Substitutions in a minibinder against a universal stress protein

The site considered here, on a universal stress protein from Pseudomonadota, mixes nonpolar side chains with charged residues and polar backbone groups. A binder must displace water from this surface while compensating for the hydrogen bonds that the water provided. The candidate is a minibinder of 93 residues. All structures and outcomes described are model predictions, and none comes from experiment.

Target sequence: MYKHILVALDGSDTSDLALQEAIKLAREMESQLRIVHVVDFAAPNWDTEFINVVEILEAMSKSGEAILNKASSVALEAGITAETRLMKIESLGQRINEAIAEEADKWPADLIVLGTHGRRGFSHLLQGSVAEGVVRVATKPVLLIRGK

Starting binder sequence: QAFLVFEKDEDGNVGVFRPDGPFPFELDEGFPEEKEASEESEEEARELLEEAGLSEDEVEAIASRYHDIYEENPGMNAAAALLRASDEYFESQ

Co-folded model of the target and the binder:
């Protein structure tokens, strides 16, 4: 039986569907729900001379916190007090899928829930997607929620 | 690595895949969202597991657990029962 459900969000409609399914399962199984979002601080191109790095990092963090706060509110409205965690990648070479899988190992999770196929307009395709990467490295069961 | 991946589409159909296989991005068939776990859906579960590339022994072991689960949990959703049966099998390996 799943006691610890981990759901990872990226703010897309597809990840919202994953959240809804994770909340449903957590209610049905009386599970603890942890909602995570990964912000990649190593991804931006910092070679632009006039960029205020501190301001950009703060904006990325605030955006990630907003995703988690909205998700926490959605869970609470459905009767689930979920834990949230904003995860930050600060090292080159660390990948989002590895951060998610590592969190699933450490908590530990019994089930990982993810959205697949970001909403339309993302040309960052399934090739190398976060969901595909998690499936390849995870040691825990994975439930994928597909959106259009 | 010793688990199955379950994918639920927007219409509620559930597919099953191996983590080391190619990801099919088109669910042709699977369990409709409202399908109940039963003897009828057990045969469909076997077919899904076979399509995912499991051996006959793995399919039979998971299907046997699926059977026990729906007998103990009348009215349980078929996809939920298959997910649980799969998880229990792979945990026992």
């Amino acid at each position: 039986m799943y006691k610890h459900i981990l759901v990872a969000l990226d703010g897309s409609d597809t990840s919202d569907l994953a959240l809804q399914e994770a909340i449903k399962l957590a209610r049905e199984m009386e599970s603890q729900l942890r909602i995570v979002h990964v912000v990649d601080f190593a991804a931006p191109n910092w070679d632009t001379e006039f960029i205020n790095v501190v301001e950009i990092l703060e904006a990325m963090s605030k955006s990630g916190e907003a995703i988690l706060n909205k998700a926490s509110s959605v869970a609470l409205e459905a009767g689930i007090t979920a834990e949230t965690r904003l995860m930050k990648i600060e090292s080159l070479g660390q990948r989002i899928n590895e951060a998610i899988a590592e969190e699933a190992d450490k908590w530990p999770a019994d089930l990982i829930v993810l959205g697949t196929h970001g909403r339309r307009g993302f040309s960052h395709l399934l090739q190398g997607s976060v969901a595909e990467g998690v499936v390849r490295v995870a040691t825990k069961p994975v439930l994928l929620i597909r959106g259009k | 690595q010793a688990f199955l991946v379950f994918e639920k589409d927007e219409d509620g159909n559930v597919g099953v895949f191996r983590p080391d296989g190619p990801f099919p991005f088109e669910l042709d068939e699977g369990f409709p969202e409202e399908k109940e776990a039963s003897e009828e859906s057990e045969e469909e579960a076997r077919e899904l597991l076979e399509e995912a590339g499991l051996s006959e022994d793995e399919v039979e072991a998971i299907a046997s657990r699926y059977h026990d689960i729906y007998e103990e949990n009348p009215g349980m959703n078929a996809a939920a029962a298959l997910l649980r049966a799969s998880d229990e099998y792979f945990e026992s390996q």

Each variant is built on, and compared with, the current lead. Initially this is the starting design, which cannot be placed on the target with confidence.

Once P19F is made in a binder loop, the predicted interaction is undermined. An aromatic side chain replaces a rigid proline, but neither design has a reliable pose, so contacts cannot explain the loss.

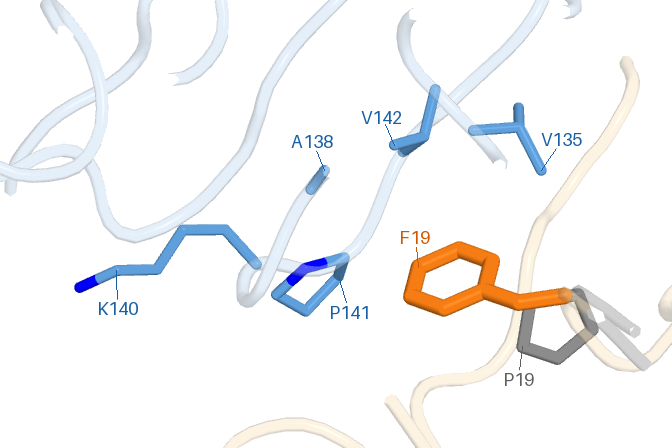
P19F near target Val135, Pro141 and Val142, with the old side chain gray, the new one orange and target residues blue. Throughout, dashed lines are the polar contacts of just the one model drawn; the text follows the consensus of the predictions, so the two can differ.

The set E7I+K8R+P19F is predicted to underperform the current lead. It combines the same loop substitution with changes in the binder's first strand. Placement remains uncertain, and the separate effects of the strand substitutions cannot be read from this variant.

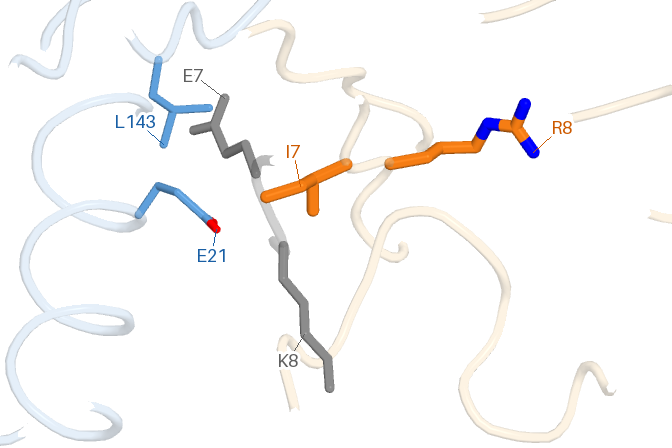
K8R and E7I with target Glu21 and Leu143, the old binder overlaid on the new pose.

Predicted binding with P19E worsens, again without a dependable pose. Since both an aromatic and an acidic replacement fare poorly, proline's restraint on the loop may be what matters.

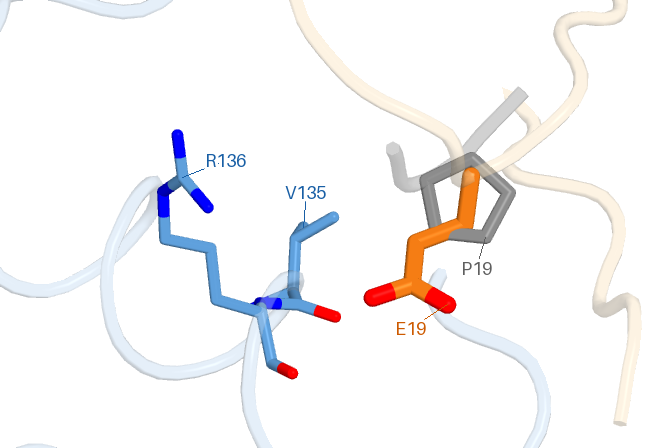
P19E with target Val135 and Arg136.

Once L4Y is made, the modelled interaction weakens. A leucine in the binder's first strand gives way to a larger, more polar ring, but the complex is too uncertain to suggest a cause.

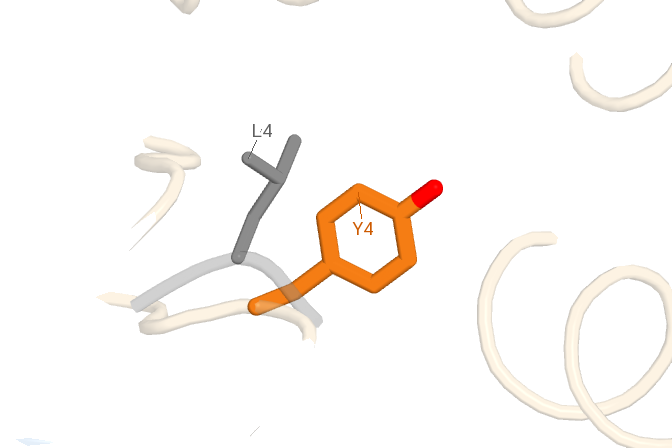
L4Y, with no target residue near enough to be drawn.

L83V falls below the current lead in the predictions. It shortens a side chain in the binder's third helix, and no reliable pose emerges. Valine's lower helix propensity is one possible reason.

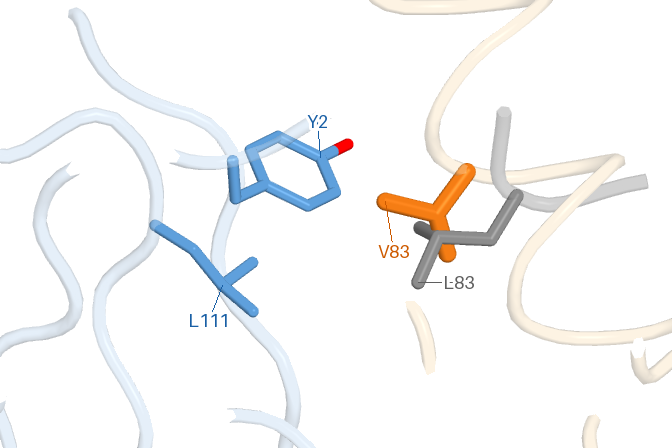
L83V with target Tyr2 and Leu111.

Predicted binding with E7I improves. The binder now has a defined placement, with Ile7 of its first strand resting against target Leu144 and Arg146. Isoleucine favors strand geometry and is probably easier to bury beside a leucine than glutamate is. The earlier set containing E7I therefore seems to have suffered from its other substitutions. E7I is carried forward.

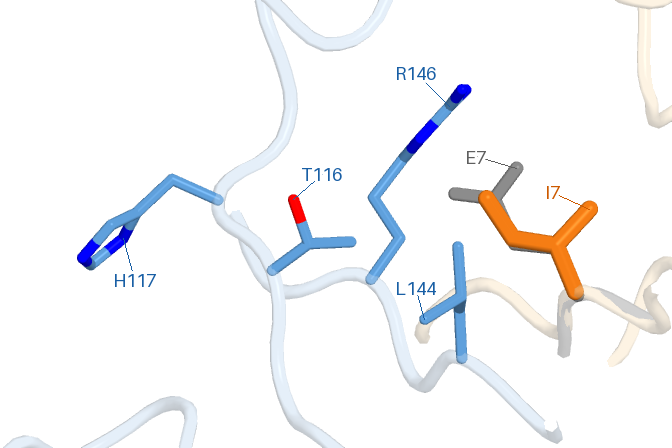
E7I with target Thr116, His117, Leu144 and Arg146.

Once F25E+A80T+D87M is made, the predicted interaction is greatly strengthened. In a binder loop, Phe25 only grazes target His124, whereas Glu25 makes a backbone hydrogen bond to target Arg146. In the third helix, Ala80 scarcely reaches target Met29, while Thr80 lies against it and hydrogen-bonds to target Glu28. Binder residue 87 leaves target Tyr2 and Pro141 for Lys3, Met29, Asp110 and Leu111, a partly nonpolar patch that plausibly suits methionine.

Elsewhere, binder Leu4 pairs its backbone with target Val142, binder Phe6 meets target Leu143, and binder Leu83 moves from target Tyr2 to Leu25, although binder Glu10 loses its backbone bond to target Arg146. No single substitution can be credited, and all three enter the current lead.

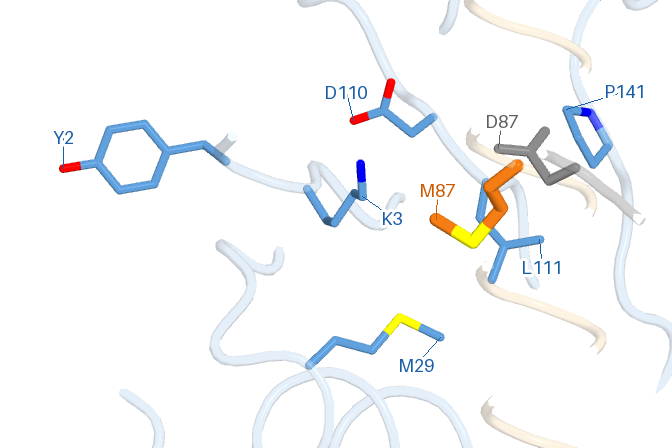
D87M with target Tyr2, Lys3, Met29, Asp110, Leu111 and Pro141.

F6Y is computed to underperform the current lead. Either ring, on the binder's first strand, contacts target Leu143, and the backbone bonds to target Val142 and Leu144 persist. Binder Glu91 loses contact with target Met1. The added hydroxyl may be costly to bury, but the local contacts show no cause.

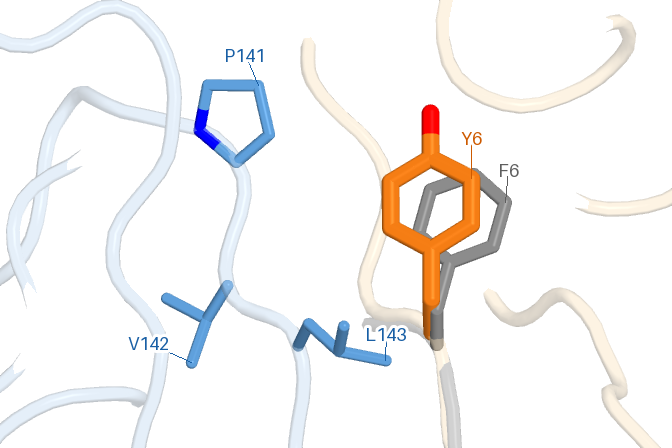
F6Y with target Pro141, Val142 and Leu143.

Expected binding with K8R worsens. Arginine keeps this strand position's salt bridge to target Glu21, its backbone bonds to Leu144 and Arg146, and its proximity to the like-charged Lys24, but no longer touches Ile145. Binder Glu25 also loses its bond to target Arg146, amid other gains and losses. The slimmer lysine may fit this space better.

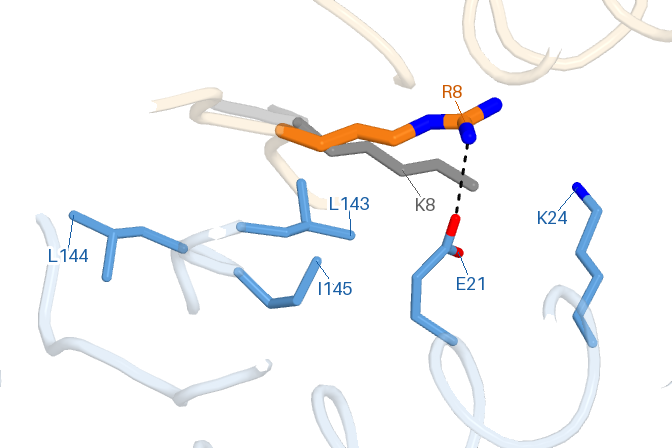
K8R with target Glu21, Lys24 and Ile145.

Once Q1Y+K8Q+L83N is made, the modelled interaction is severely undermined. Binder Gln1 brushes the target around Arg136, whereas Tyr1 finds no lasting partner. Binder Gln8 keeps the backbone pairing but forfeits the salt bridge to target Glu21. Binder Leu83 sits against target Leu25, Met29 and Leu111, while Asn83 reaches only Tyr2. The pose shifts, and binder Leu4 unpairs from target Val142. Losing a charge pair and a hydrophobic anchor could both contribute.

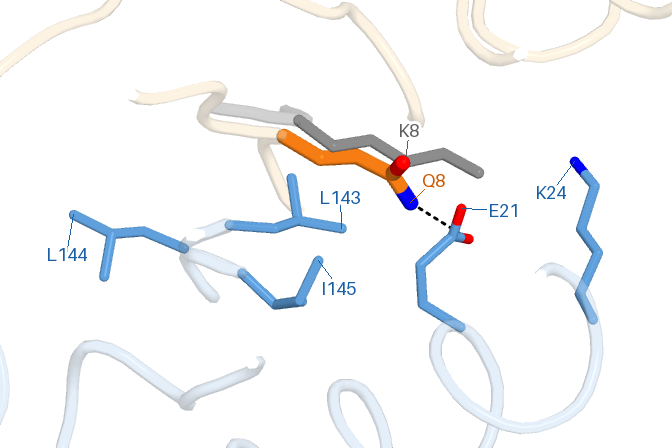
K8Q with target Glu21, Lys24 and Ile145.

The set K8R+P24Y+E91Y stands far below the current lead in predicted binding. Binder Arg8 retains the salt bridge, but loop residue 24 exchanges a backbone hydrogen bond to target Arg146 for a glancing contact with Leu125. In the third helix, Tyr91 gives up glutamate's salt bridge to target Lys3, lying against Met1 and Tyr2 and bonding to the Met1 backbone. K8R alone costs less, so one or both of the other substitutions probably add to the damage.

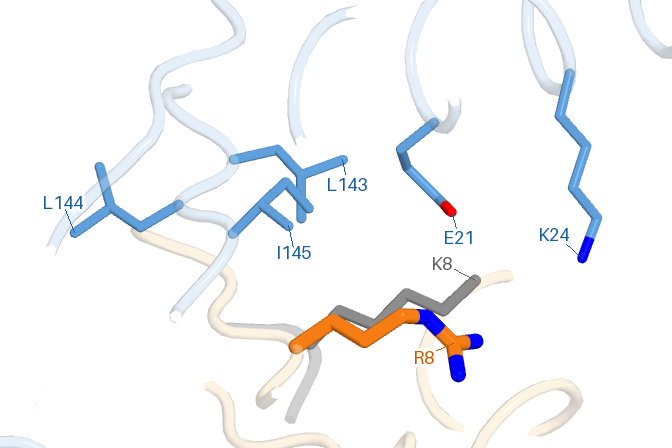
K8R with target Glu21, Lys24, Leu143, Leu144 and Ile145.

Computed binding with E10Q declines. This binder loop residue keeps its contact with target Lys148, adding one with Leu17 and a hydrogen bond to the Arg146 backbone. However, binder Lys8, Glu25 and Glu88 lose contacts with target Ile145, Arg146 and Lys3, respectively. These losses, or the removal of negative charge beside a basic stretch, may outweigh the local gains.

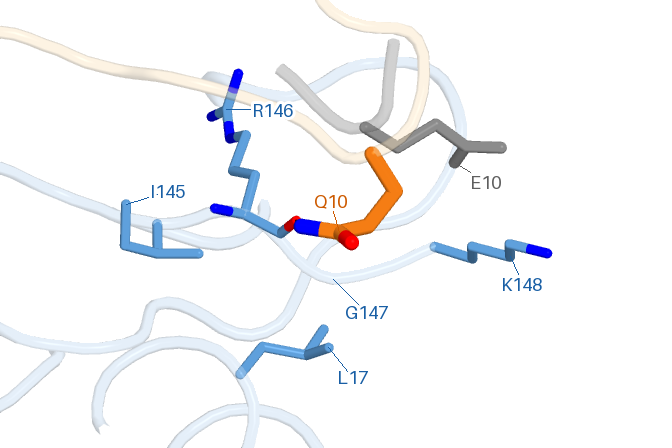
E10Q with target Leu17, Arg146 and Lys148.

Once A2S+E10P+V59A is made, the predicted interaction weakens. Binder positions 2, in a loop, and 59, in the second helix, have no persistent target contact before or after, and Pro10 still touches target Lys148. Binder Val5 gains target Val142, while the third helix loses contacts with target Met1 and Lys3. The charge at position 10 is again removed, but its role is not isolated.

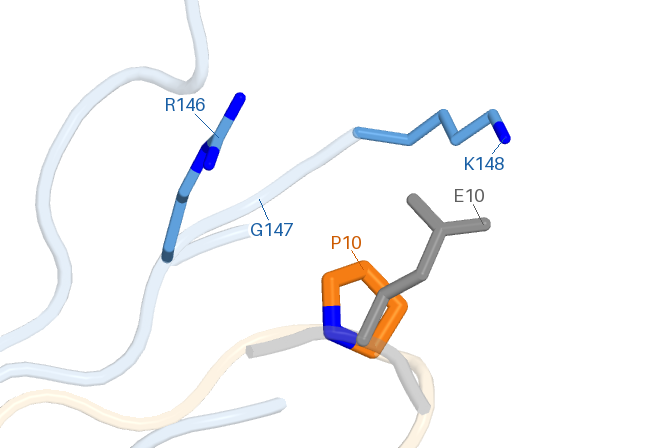
E10P with target Arg146, Gly147 and Lys148.

F23S is predicted to outperform the current lead. Phe23, in a binder loop, only skims target Val135, and serine makes no stable contact, so the benefit appears indirect. Binder Gln1 gains backbone pairing and packing with target Arg136, and binder Ala2 meets target Val142, although binder Glu25 loses its bond to target Arg146. Removing the ring may let the binder's N-terminus settle against the target. F23S is retained.

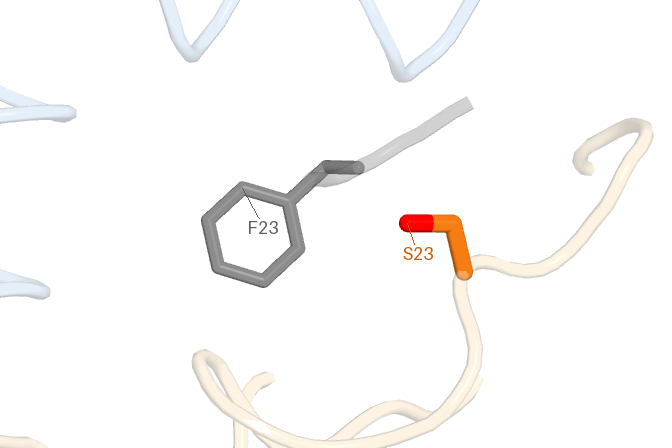
F23S, with the old binder overlaid on the new pose and no target residue near enough to be drawn.

Predicted binding with F17W+T80K+E91L worsens sharply. In the binder's second strand, Trp17 contacts target Phe122 as phenylalanine does. Binder Lys80 loses threonine's light contacts with target Leu25, Glu28 and Met29. Binder Leu91 replaces a charge near target Asp110 with packing against Lys3, Ile5, Met29 and Leu111. The pose shifts, however, and binder Gln1 and Phe3 lose backbone bonds to target Arg136 and Thr139. The new packing may come at the expense of this pairing.

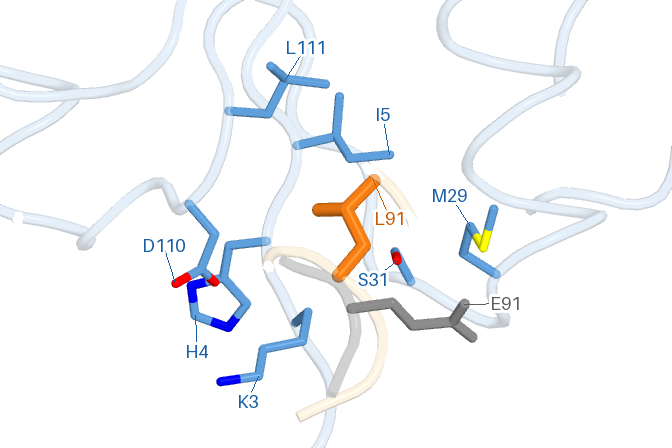
E91L with target Lys3, Ile5, Met29, Asp110 and Leu111, the old binder overlaid on the new pose.

Once L4V is made, the computed interaction is undermined. Valine preserves the strand's backbone bond to target Val142 and adds contact with Pro141. Neighboring binder Phe3 loses its backbone bonds to target Thr139 and Lys140, and binder Ala2 leaves target Val142. As tyrosine also fares worse here, leucine's shape may best support the adjacent backbone.

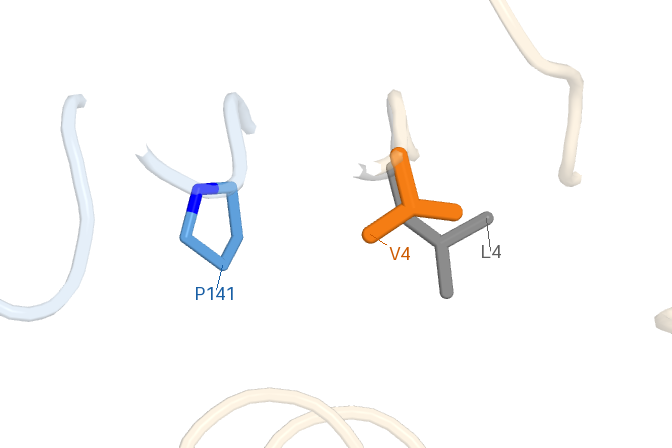
L4V with target Pro141.

The best design overall carries E7I+F23S+F25E+A80T+D87M. It is predicted to bind far better than the start, with a confidently modelled interface.

Final binder sequence: QAFLVFIKDEDGNVGVFRPDGPSPEELDEGFPEEKEASEESEEEARELLEEAGLSEDEVEAIASRYHDIYEENPGMNAATALLRASMEYFESQ

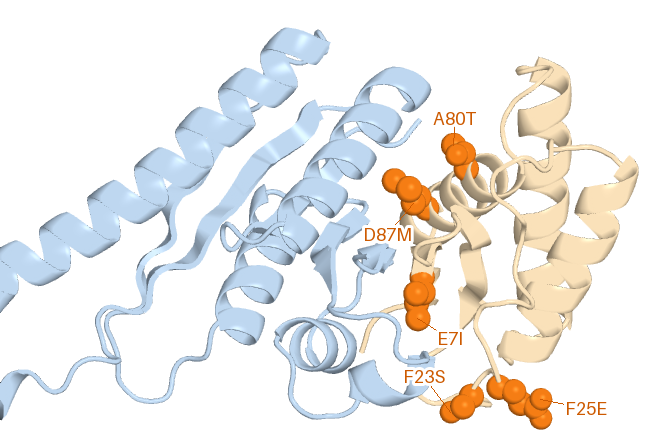
The whole final complex, with the target pale blue, the binder pale orange and side chains that differ from the start as orange spheres.

The predictions favor a binder whose N-terminus and first strand pair, backbone to backbone, with the target between Val135 and Arg146. Along that strand they prefer leucine at 4, phenylalanine at 6 against target Leu143, and isoleucine at 7 against target Phe122, Leu125 and Leu144. At binder position 8 they prefer lysine, which bridges to target Glu21. The third helix supplies a further hydrophobic surface, with binder Leu83 and Met87 on the patch around target Met29 and Leu111, and binder Phe90 against target Pro141.

In the binder's loops, the predictions favor glutamate at 10, proline at 19 against target Val135, and a small residue such as serine at 23. They disfavor even conservative replacements at positions 4, 6, 8 and 83, as well as added side-chain contacts that come with a loss of backbone pairing.